# Side-chain substitutions in a minibinder against MazF

The site on MazF, an mRNA interferase from Halobacteria, mixes acidic loops with exposed nonpolar side chains, so a binder must cover greasy surface while accommodating nearby charge. Structures and outcomes here are all computed, with binding judged from modelled interfaces rather than measured.

Target: MSSVSRGDVVWVTFPDPDDIPDEEFENPHPAVVVQNDTRNQRYDTTIVAPLTTSQDSPEEFADVAVPSTSEGVEEDSIAKLGMLSTVSVPGRIMDQSENSDVWKMGELSASKMNEIEARLEVLLGIA

Starting 77-residue binder: MRKVSEKEIKEIKKAMDKLKKEGKKVSIRKLSKLTGLKAFEVAYGIYKLEKSGEIEVPENMKRFIKSLEKRLKRLNQ

Structure prediction before any mutation:
């Protein structure tokens, strides 16, 4: 249980080029784990989708609403499925202790993760 | 969770100042590499430096540090 699980909501430190102003890129940034647990348990990397606190108009298909009233997020969020990233868990995901527990803010419901998976199938050209 | 020492907090501040002098963005990962501290320890140090008035939290970290503050308050209850 020292690794992440699919559906976990975490803080991620993304690569942040110095030529982009601070106010344009939140870092650490909230994200949800979308990689399956077989890989999460075997490898030090996972795949995440960023969670924004949207004041922007969401994209029709690549954006999935994540309400804080039903999901384990601190604020109403949008999962940005067009911006998937593979990240090192020990290198980029905030933890609470030396390599034992990831700082899990919460988790998305099974229903929300099913919705996300269905959208990812289309976005990835599988369906 | 171990407590971050006053010496370690000063090292975090020095690392922040170094990055600013070099024209680089301040980030948890860069500070962790420069200080040898874990990411959470760096985050805690940034929180303490803000509370003591020694720094203003970088704009791109403000929501994260606010979330950390909320978590720390719950753990103290």
């Amino acid at each position: 249980m020292s690794s992440v699980s699919r559906g976990d909501v975490v803080w991620v430190t993304f690569p942040d080029p110095d030529d982009i102003p601070d106010e344009e890129f939140e870092n650490p940034h909230p994200a949800v784990v979308v990689q399956n647990d077989t890989r999460n348990q075997r490898y030090d990397t996972t795949i995440v989708a960023p969670l924004t606190t949207s004041q922007d108009s969401p994209e029709e298909f690549a954006d999935v609403a994540v309400p804080s009233t039903s999901e384990g997020v601190e604020e109403d969020s949008i999962a940005k499925l067009g911006m998937l990233s593979t990240v090192s868990v020990p290198g980029r995901i905030m933890d609470q202790s030396e390599n034992s527990d990831v700082w899990k803010m919460g988790e998305l419901s099974a229903s929300k993760m099913n919705e996300i998976e269905a959208r990812l199938e289309v976005l990835l050209g599988i369906a | 969770m171990r407590k971050v020492s006053e010496k370690e907090i000063k090292e975090i501040k020095k690392a922040m100042d170094k990055l600013k002098k070099e024209g680089k963005k301040v980030s948890i990962r860069k500070l962790s590499k420069l200080t040898g501290l874990k990411a959470f320890e760096v985050a805690y140090g940034i929180y303490k430096l803000e509370k003591s008035g020694e720094i203003e939290v970088p704009e791109n970290m403000k929501r994260f540090i606010k979330s950390l503050e909320k978590r720390l308050k719950r753990l103290n209850q």

Each step modifies the current lead, initially the starting design, and is compared with it. Substituted residues are the binder's; their contact partners are MazF's.

## Step 1

I46V+K48E+F64T+R71K alters helices 3 and 4. Ile46 and Lys48 lack steady contacts, Phe64 rests against MazF Trp11, Pro28, Met94 and Trp103, and Arg71 touches Trp103 and hydrogen-bonds to Gln96. Predicted affinity falls sharply. No reliable pose emerges, and the cause cannot be assigned to one substitution.

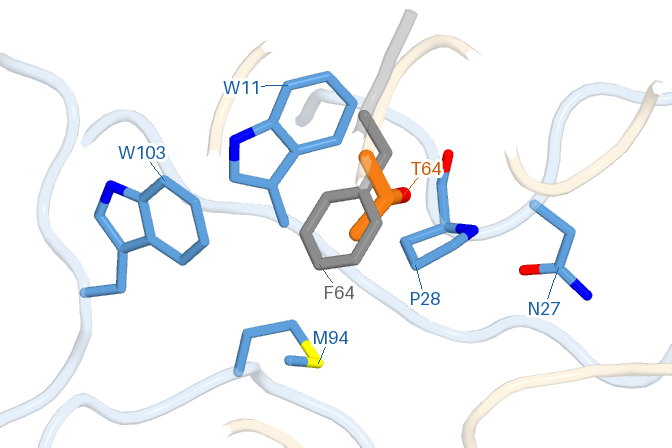
F64T overlaid on the earlier pose near Trp11 and Trp103, with the old side chain gray, the new one orange and target residues blue. In every panel, a dashed line is a polar contact in that particular model; the text counts only contacts that most of the models share.

## Step 2

F64T alone replaces the ring on that nonpolar patch. The result is a predicted loss, again without a dependable pose. Threonine is probably too small and polar to cover the patch.

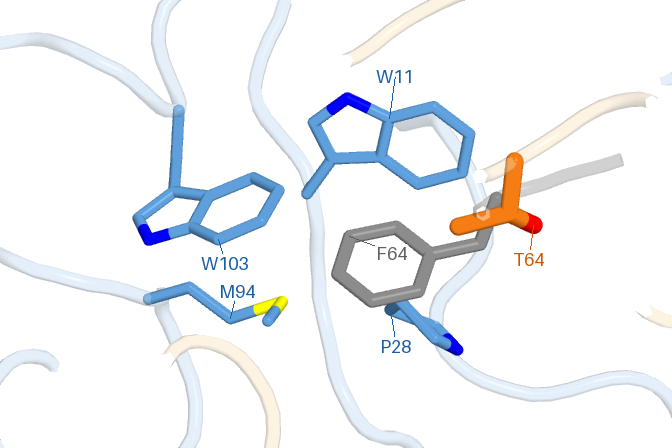
F64T with MazF Trp11, Pro28, Met94 and Trp103.

## Step 3

In R29W+F40M+A43T+F64L, Phe64 changes alongside Arg29, which hydrogen-bonds to the Gly91 backbone; Phe40, which contacts Asp95, Gln96 and Trp103; and Ala43, which grazes Met94. The set is expected to reduce affinity. Leu64 keeps its predecessor's partners, Met40 trades Asp95 for Ser97, and Thr43 remains marginal. Trp29 finds no steady partner, one possible cause.

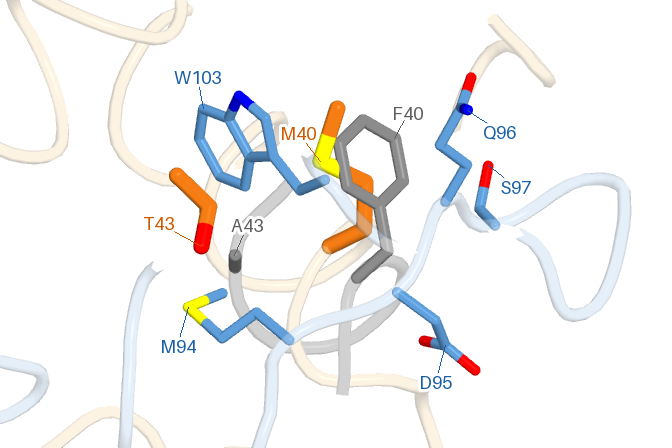
F40M+A43T beside MazF Met94, Gln96 and Trp103.

## Step 4

K25R+R63E+F64D+R71F changes positions 64 and 71 along with Lys25, salt-bridged to Asp16, and Arg63, salt-bridged to Glu26 and Glu75. A large predicted loss follows, with no trustworthy pose. Placing carboxylates beside target glutamates and on the nonpolar patch plausibly contributes.

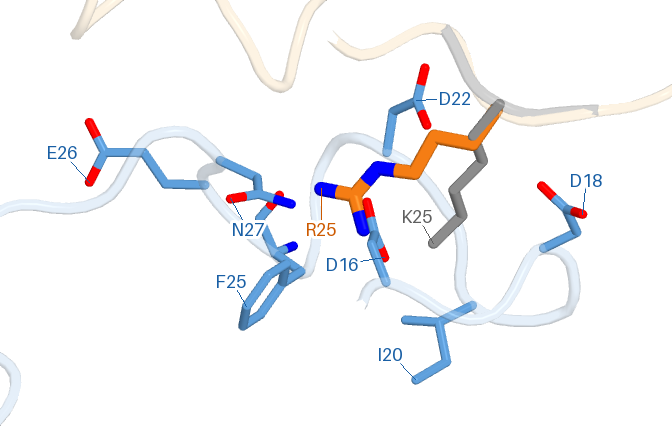
K25R overlaid on the earlier pose near MazF Asp16, Asp18 and Ile20.

## Step 5

R71L replaces the helix 4 arginine that contacts Gln96 and Trp103. It is predicted to be advantageous and becomes the current lead. Leu71 retains only Trp103, while binder Asn60 gains a hydrogen bond to the Phe25 backbone. A compact hydrocarbon may suit the indole well enough to outweigh the lost Gln96 hydrogen bond.

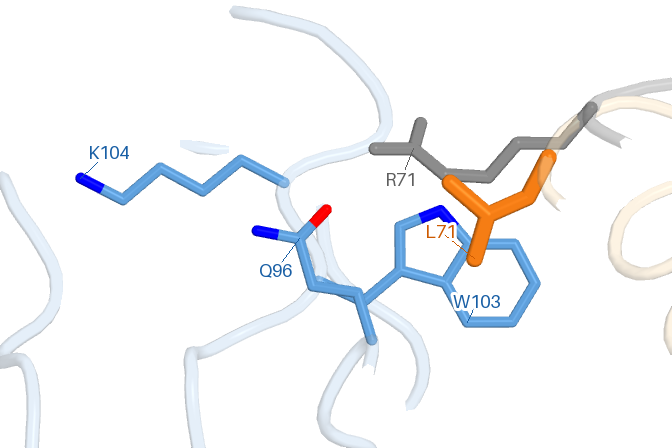
R71L with MazF Gln96, Trp103 and Lys104.

## Step 6

I28V+K38V shortens Ile28, which now contacts Thr13 and Pro28, and Lys38, which hydrogen-bonds to the Glu98 backbone. The pair is predicted to be severely damaging. Val28 reaches only Pro28 and Val38 has no steady partner, so either shortening could be responsible.

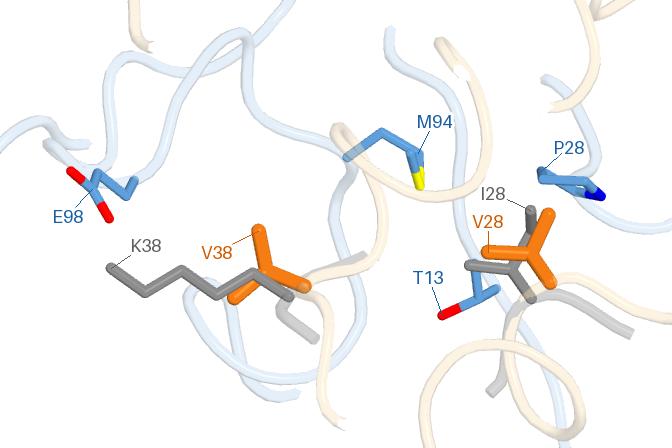
I28V+K38V near MazF Thr13, Pro28 and Glu98.

## Step 7

A39I+E41Y+P58F+L68F enlarges Ala39, lying on Met94; Glu41 and Pro58, which brush Glu98 and Asp22 respectively; and Leu68, lying on Trp103. Predicted affinity falls. Ile39 and Phe68 keep their partners, Tyr41 hydrogen-bonds to Glu98, and Phe58 makes no steady contact. Binder Arg2 loses Glu98 and binder Lys24 loses Asp18, suggesting that the added bulk disturbs the periphery.

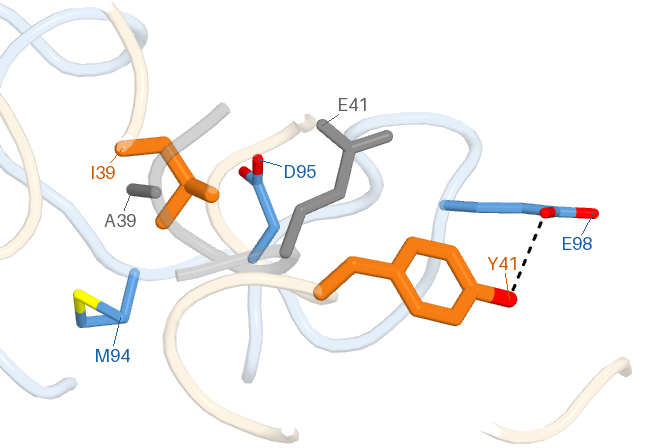
A39I+E41Y with MazF Met94, Asp95 and Glu98.

## Step 8

R2Q+K30I+N60D+K70Y affects Arg2, which contacts Glu98; Lys30, salt-bridged to Asp18; Asn60, hydrogen-bonded to the Phe25 and Asn27 backbones; and the unengaged Lys70. This is expected to reduce affinity greatly. The pose shifts, with Tyr70 reaching Glu74 and Met105 and Asp60 holding only Asn27. Gln2 and Ile30 make just glancing contacts, and the salt bridges to Asp16 and Asp18 vanish, probably loosening the grip on that acidic loop.

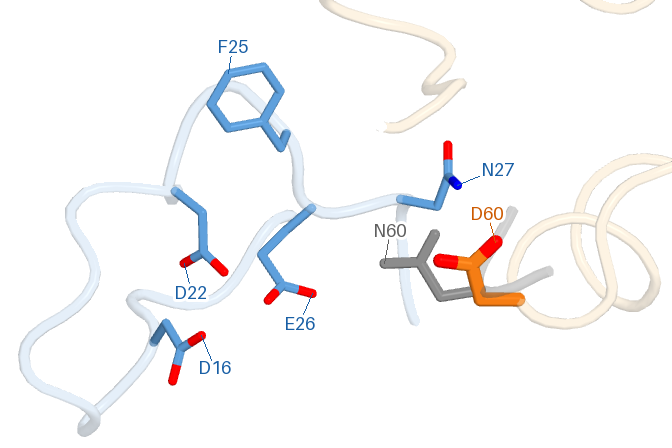
N60D near MazF Asp22, Phe25 and Asn27.

## Step 9

K24M+K25N+R63N+F64L replaces both lysines contacting Asp18, the arginine paired with Glu26 and Glu75, and the ring on the nonpolar patch. The predicted loss is large, and the pose is unresolved. Removing so much positive charge opposite acidic loops is a likely factor, though Leu64 may contribute.

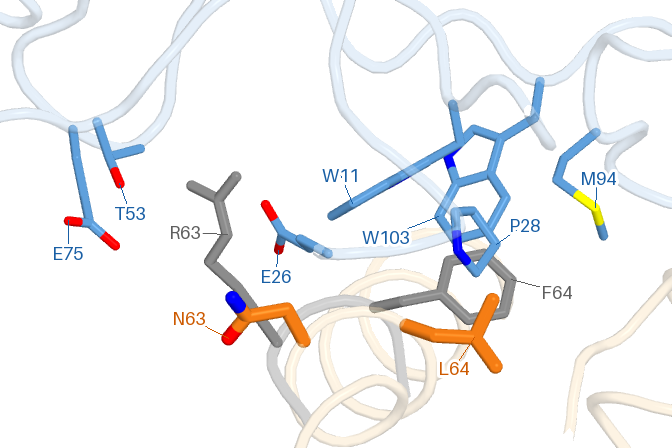
F64L+R63N overlaid on the earlier pose near MazF Trp11, Glu26 and Glu75.

## Step 10

A43L+S67I enlarges Ala43, at the edge of Met94, and Ser67, which contacts Trp11 and Trp103. Predicted affinity drops steeply. No credible pose remains; crowding by either branched side chain is possible but unconfirmed.

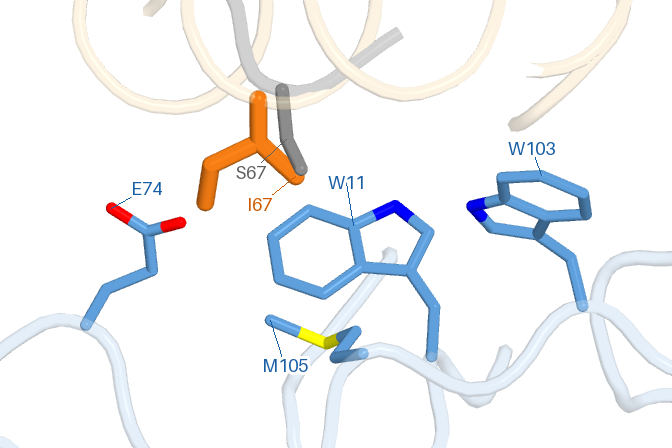
S67I with MazF Trp11, Glu74 and Trp103.

## Step 11

R63Y alone replaces the arginine that contacts Trp11 and Pro30 and pairs with Glu26 and Glu75. It is predicted to be highly damaging. Tyr63 touches Trp11 and Thr53 and hydrogen-bonds to the Glu74 and Glu75 backbones, but the salt bridges are gone, and binder Arg29 loses Gly91. Neutral contacts apparently cannot replace charge pairing here.

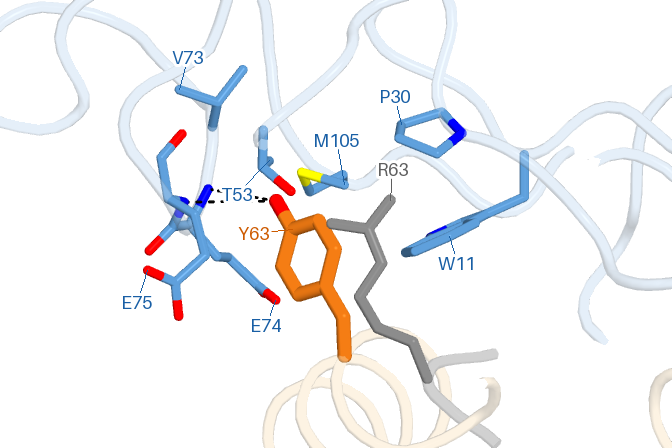
R63Y with MazF Trp11, Thr53, Glu74 and Glu75.

## Step 12

R29K+L71Y changes Arg29, which contacts Thr13 and Arg92 and hydrogen-bonds to Gly91, and Leu71, on Trp103. The outcome is a predicted loss. Tyr71 restores a hydrogen bond to Gln96, but Lys29 gives up its contacts while remaining near the like-charged Arg92, perhaps leaving repulsion uncompensated.

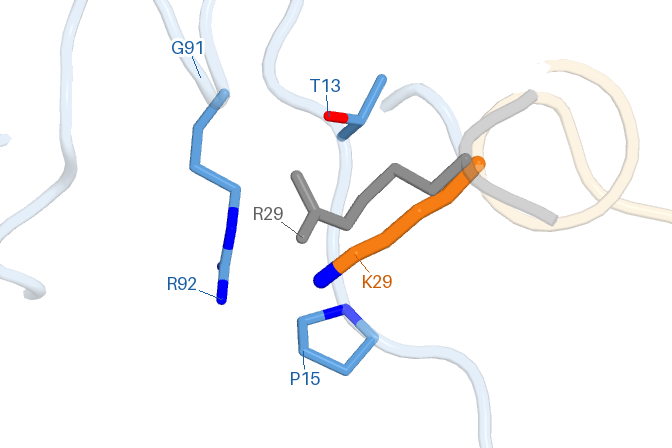
R29K near MazF Thr13, Gly91 and Arg92.

## Step 13

A39N+L75D introduces polar groups at Ala39, on Met94, and Leu75, which grazes Gln96. The pair is expected to enhance affinity and is carried forward. Asn39 keeps Met94 and hydrogen-bonds to the Gly91 backbone, and binder Ile28 regains contact with Met94. Asp75 has no steady partner, making Asn39 the likelier contributor, although neither substitution is tested alone.

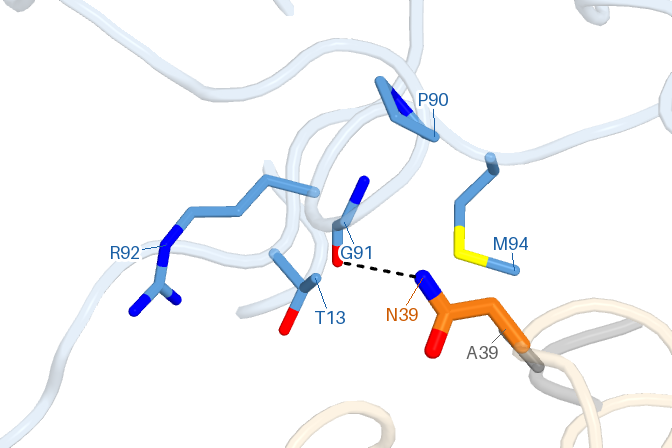
A39N with MazF Gly91, Arg92 and Met94.

## Step 14

K25A+N60K+R63Y+F64M alters Lys25 and Arg63, salt-bridged to Asp16 and to Glu26 and Glu75 respectively; Asn60, bonded to Phe25 and Asn27; and Phe64, on the nonpolar patch. Predicted affinity falls substantially. In a shifted pose, Met64 keeps the patch and Tyr63 contacts a broad surface, but Ala25 and Lys60 hardly engage. The missing salt bridges are a likely cause, consistent with step 11.

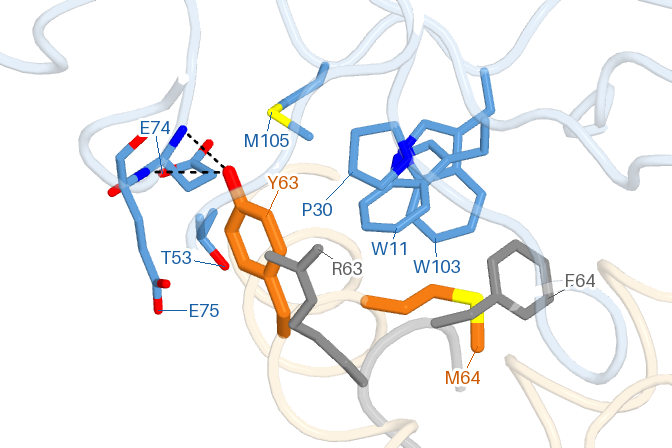
R63Y+F64M with MazF Trp11, Glu74, Glu75 and Trp103.

## Step 15

R29L+E59D+S67E+D75Q changes Arg29, bonded to Gly91 beside Arg92; Ser67, on Trp11 and Trp103; and the unengaged Glu59 and Asp75. The set yields a predicted gain and becomes the current lead. Leu29 contacts Pro15, Gln75 hydrogen-bonds to the Gln96 backbone, and Asp59 stays free. Glu67 keeps both tryptophans despite lying near the like-charged Glu74, while binder Arg63 loses its Glu75 salt bridge. Relieved repulsion with Arg92 and the new hydrogen bond may both help, but their effects are not separated.

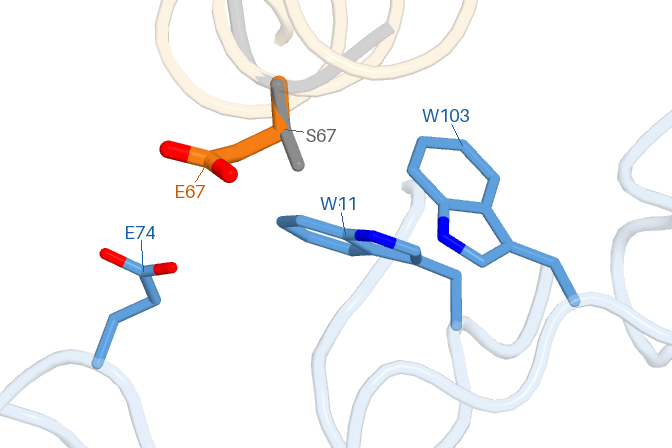
S67E with MazF Trp11, Glu74 and Trp103.

## Step 16

N39T replaces the helix 3 amide that contacts Met94 and bonds to Gly91. It is expected to reduce affinity markedly. Thr39 touches Thr13 and Met94 but lacks the hydrogen bond. That bond may matter especially now that binder position 29 no longer engages Gly91.

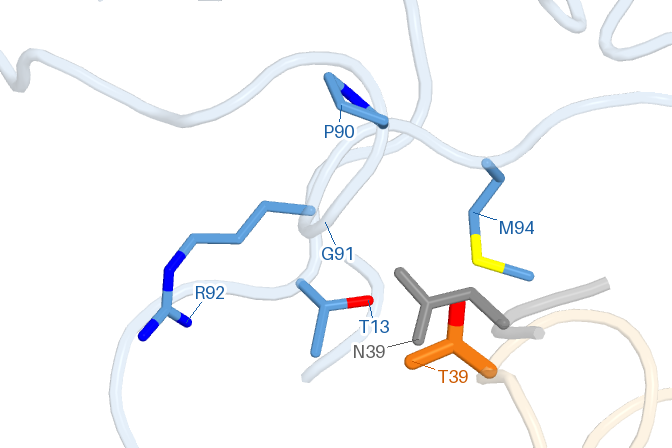
N39T with MazF Thr13, Gly91 and Met94.

## Step 17

I28R+F40Y alters Ile28, on Pro28 and Met94, and Phe40, which lies along Asp95 through Glu98. A large predicted loss results, with no well-defined pose. A charge against nonpolar surface is a plausible cause, though the tyrosine hydroxyl cannot be excluded.

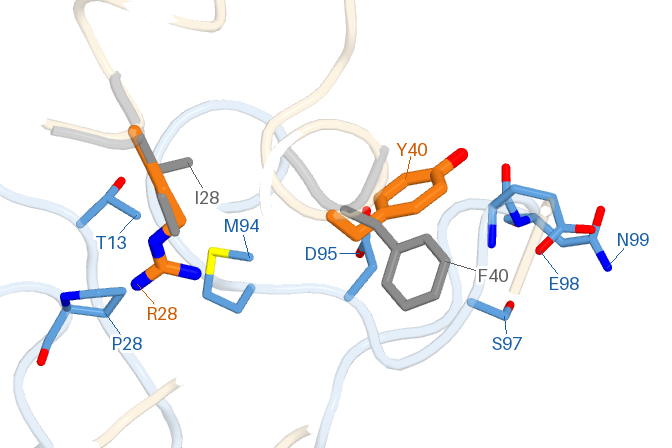
F40Y+I28R overlaid on the earlier pose near MazF Pro28, Met94 and Glu98.

## Final design and site preferences

The best design comes from step 15 and carries R29L+A39N+E59D+S67E+R71L+L75Q relative to the start. Its interface is confidently modelled, and its predicted gain over the start is large.

Final sequence: MRKVSEKEIKEIKKAMDKLKKEGKKVSILKLSKLTGLKNFEVAYGIYKLEKSGEIEVPDNMKRFIKELEKLLKRQNQ

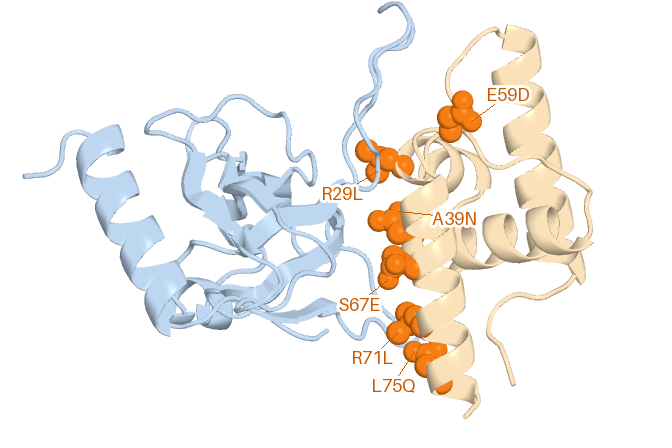
The final complex, with MazF pale blue, the binder pale orange and side chains differing from the start as orange spheres.

The predictions favor a nonpolar core: binder Phe64 over MazF Trp11, Pro28, Met94 and Trp103, with binder Ile28 on Pro28 and Met94, and binder Leu68 and Leu71 on Trp103. Around it, they favor binder Arg63 paired with MazF Glu26 and an amide at binder position 39 bonded to the MazF Gly91 backbone.

Single substitutions support the choices at positions 39, 63, 64 and 71. Evidence is less direct for the other binder residues: lysines 24, 25 and 30 along the acidic loop, Leu29 and Phe40 for packing, and Asn60 and Gln75 for backbone hydrogen bonds. The predictions argue against a small polar residue at 64, against losing the positive charge at 63, and against trading the hydrogen bond at 39 for extra packing.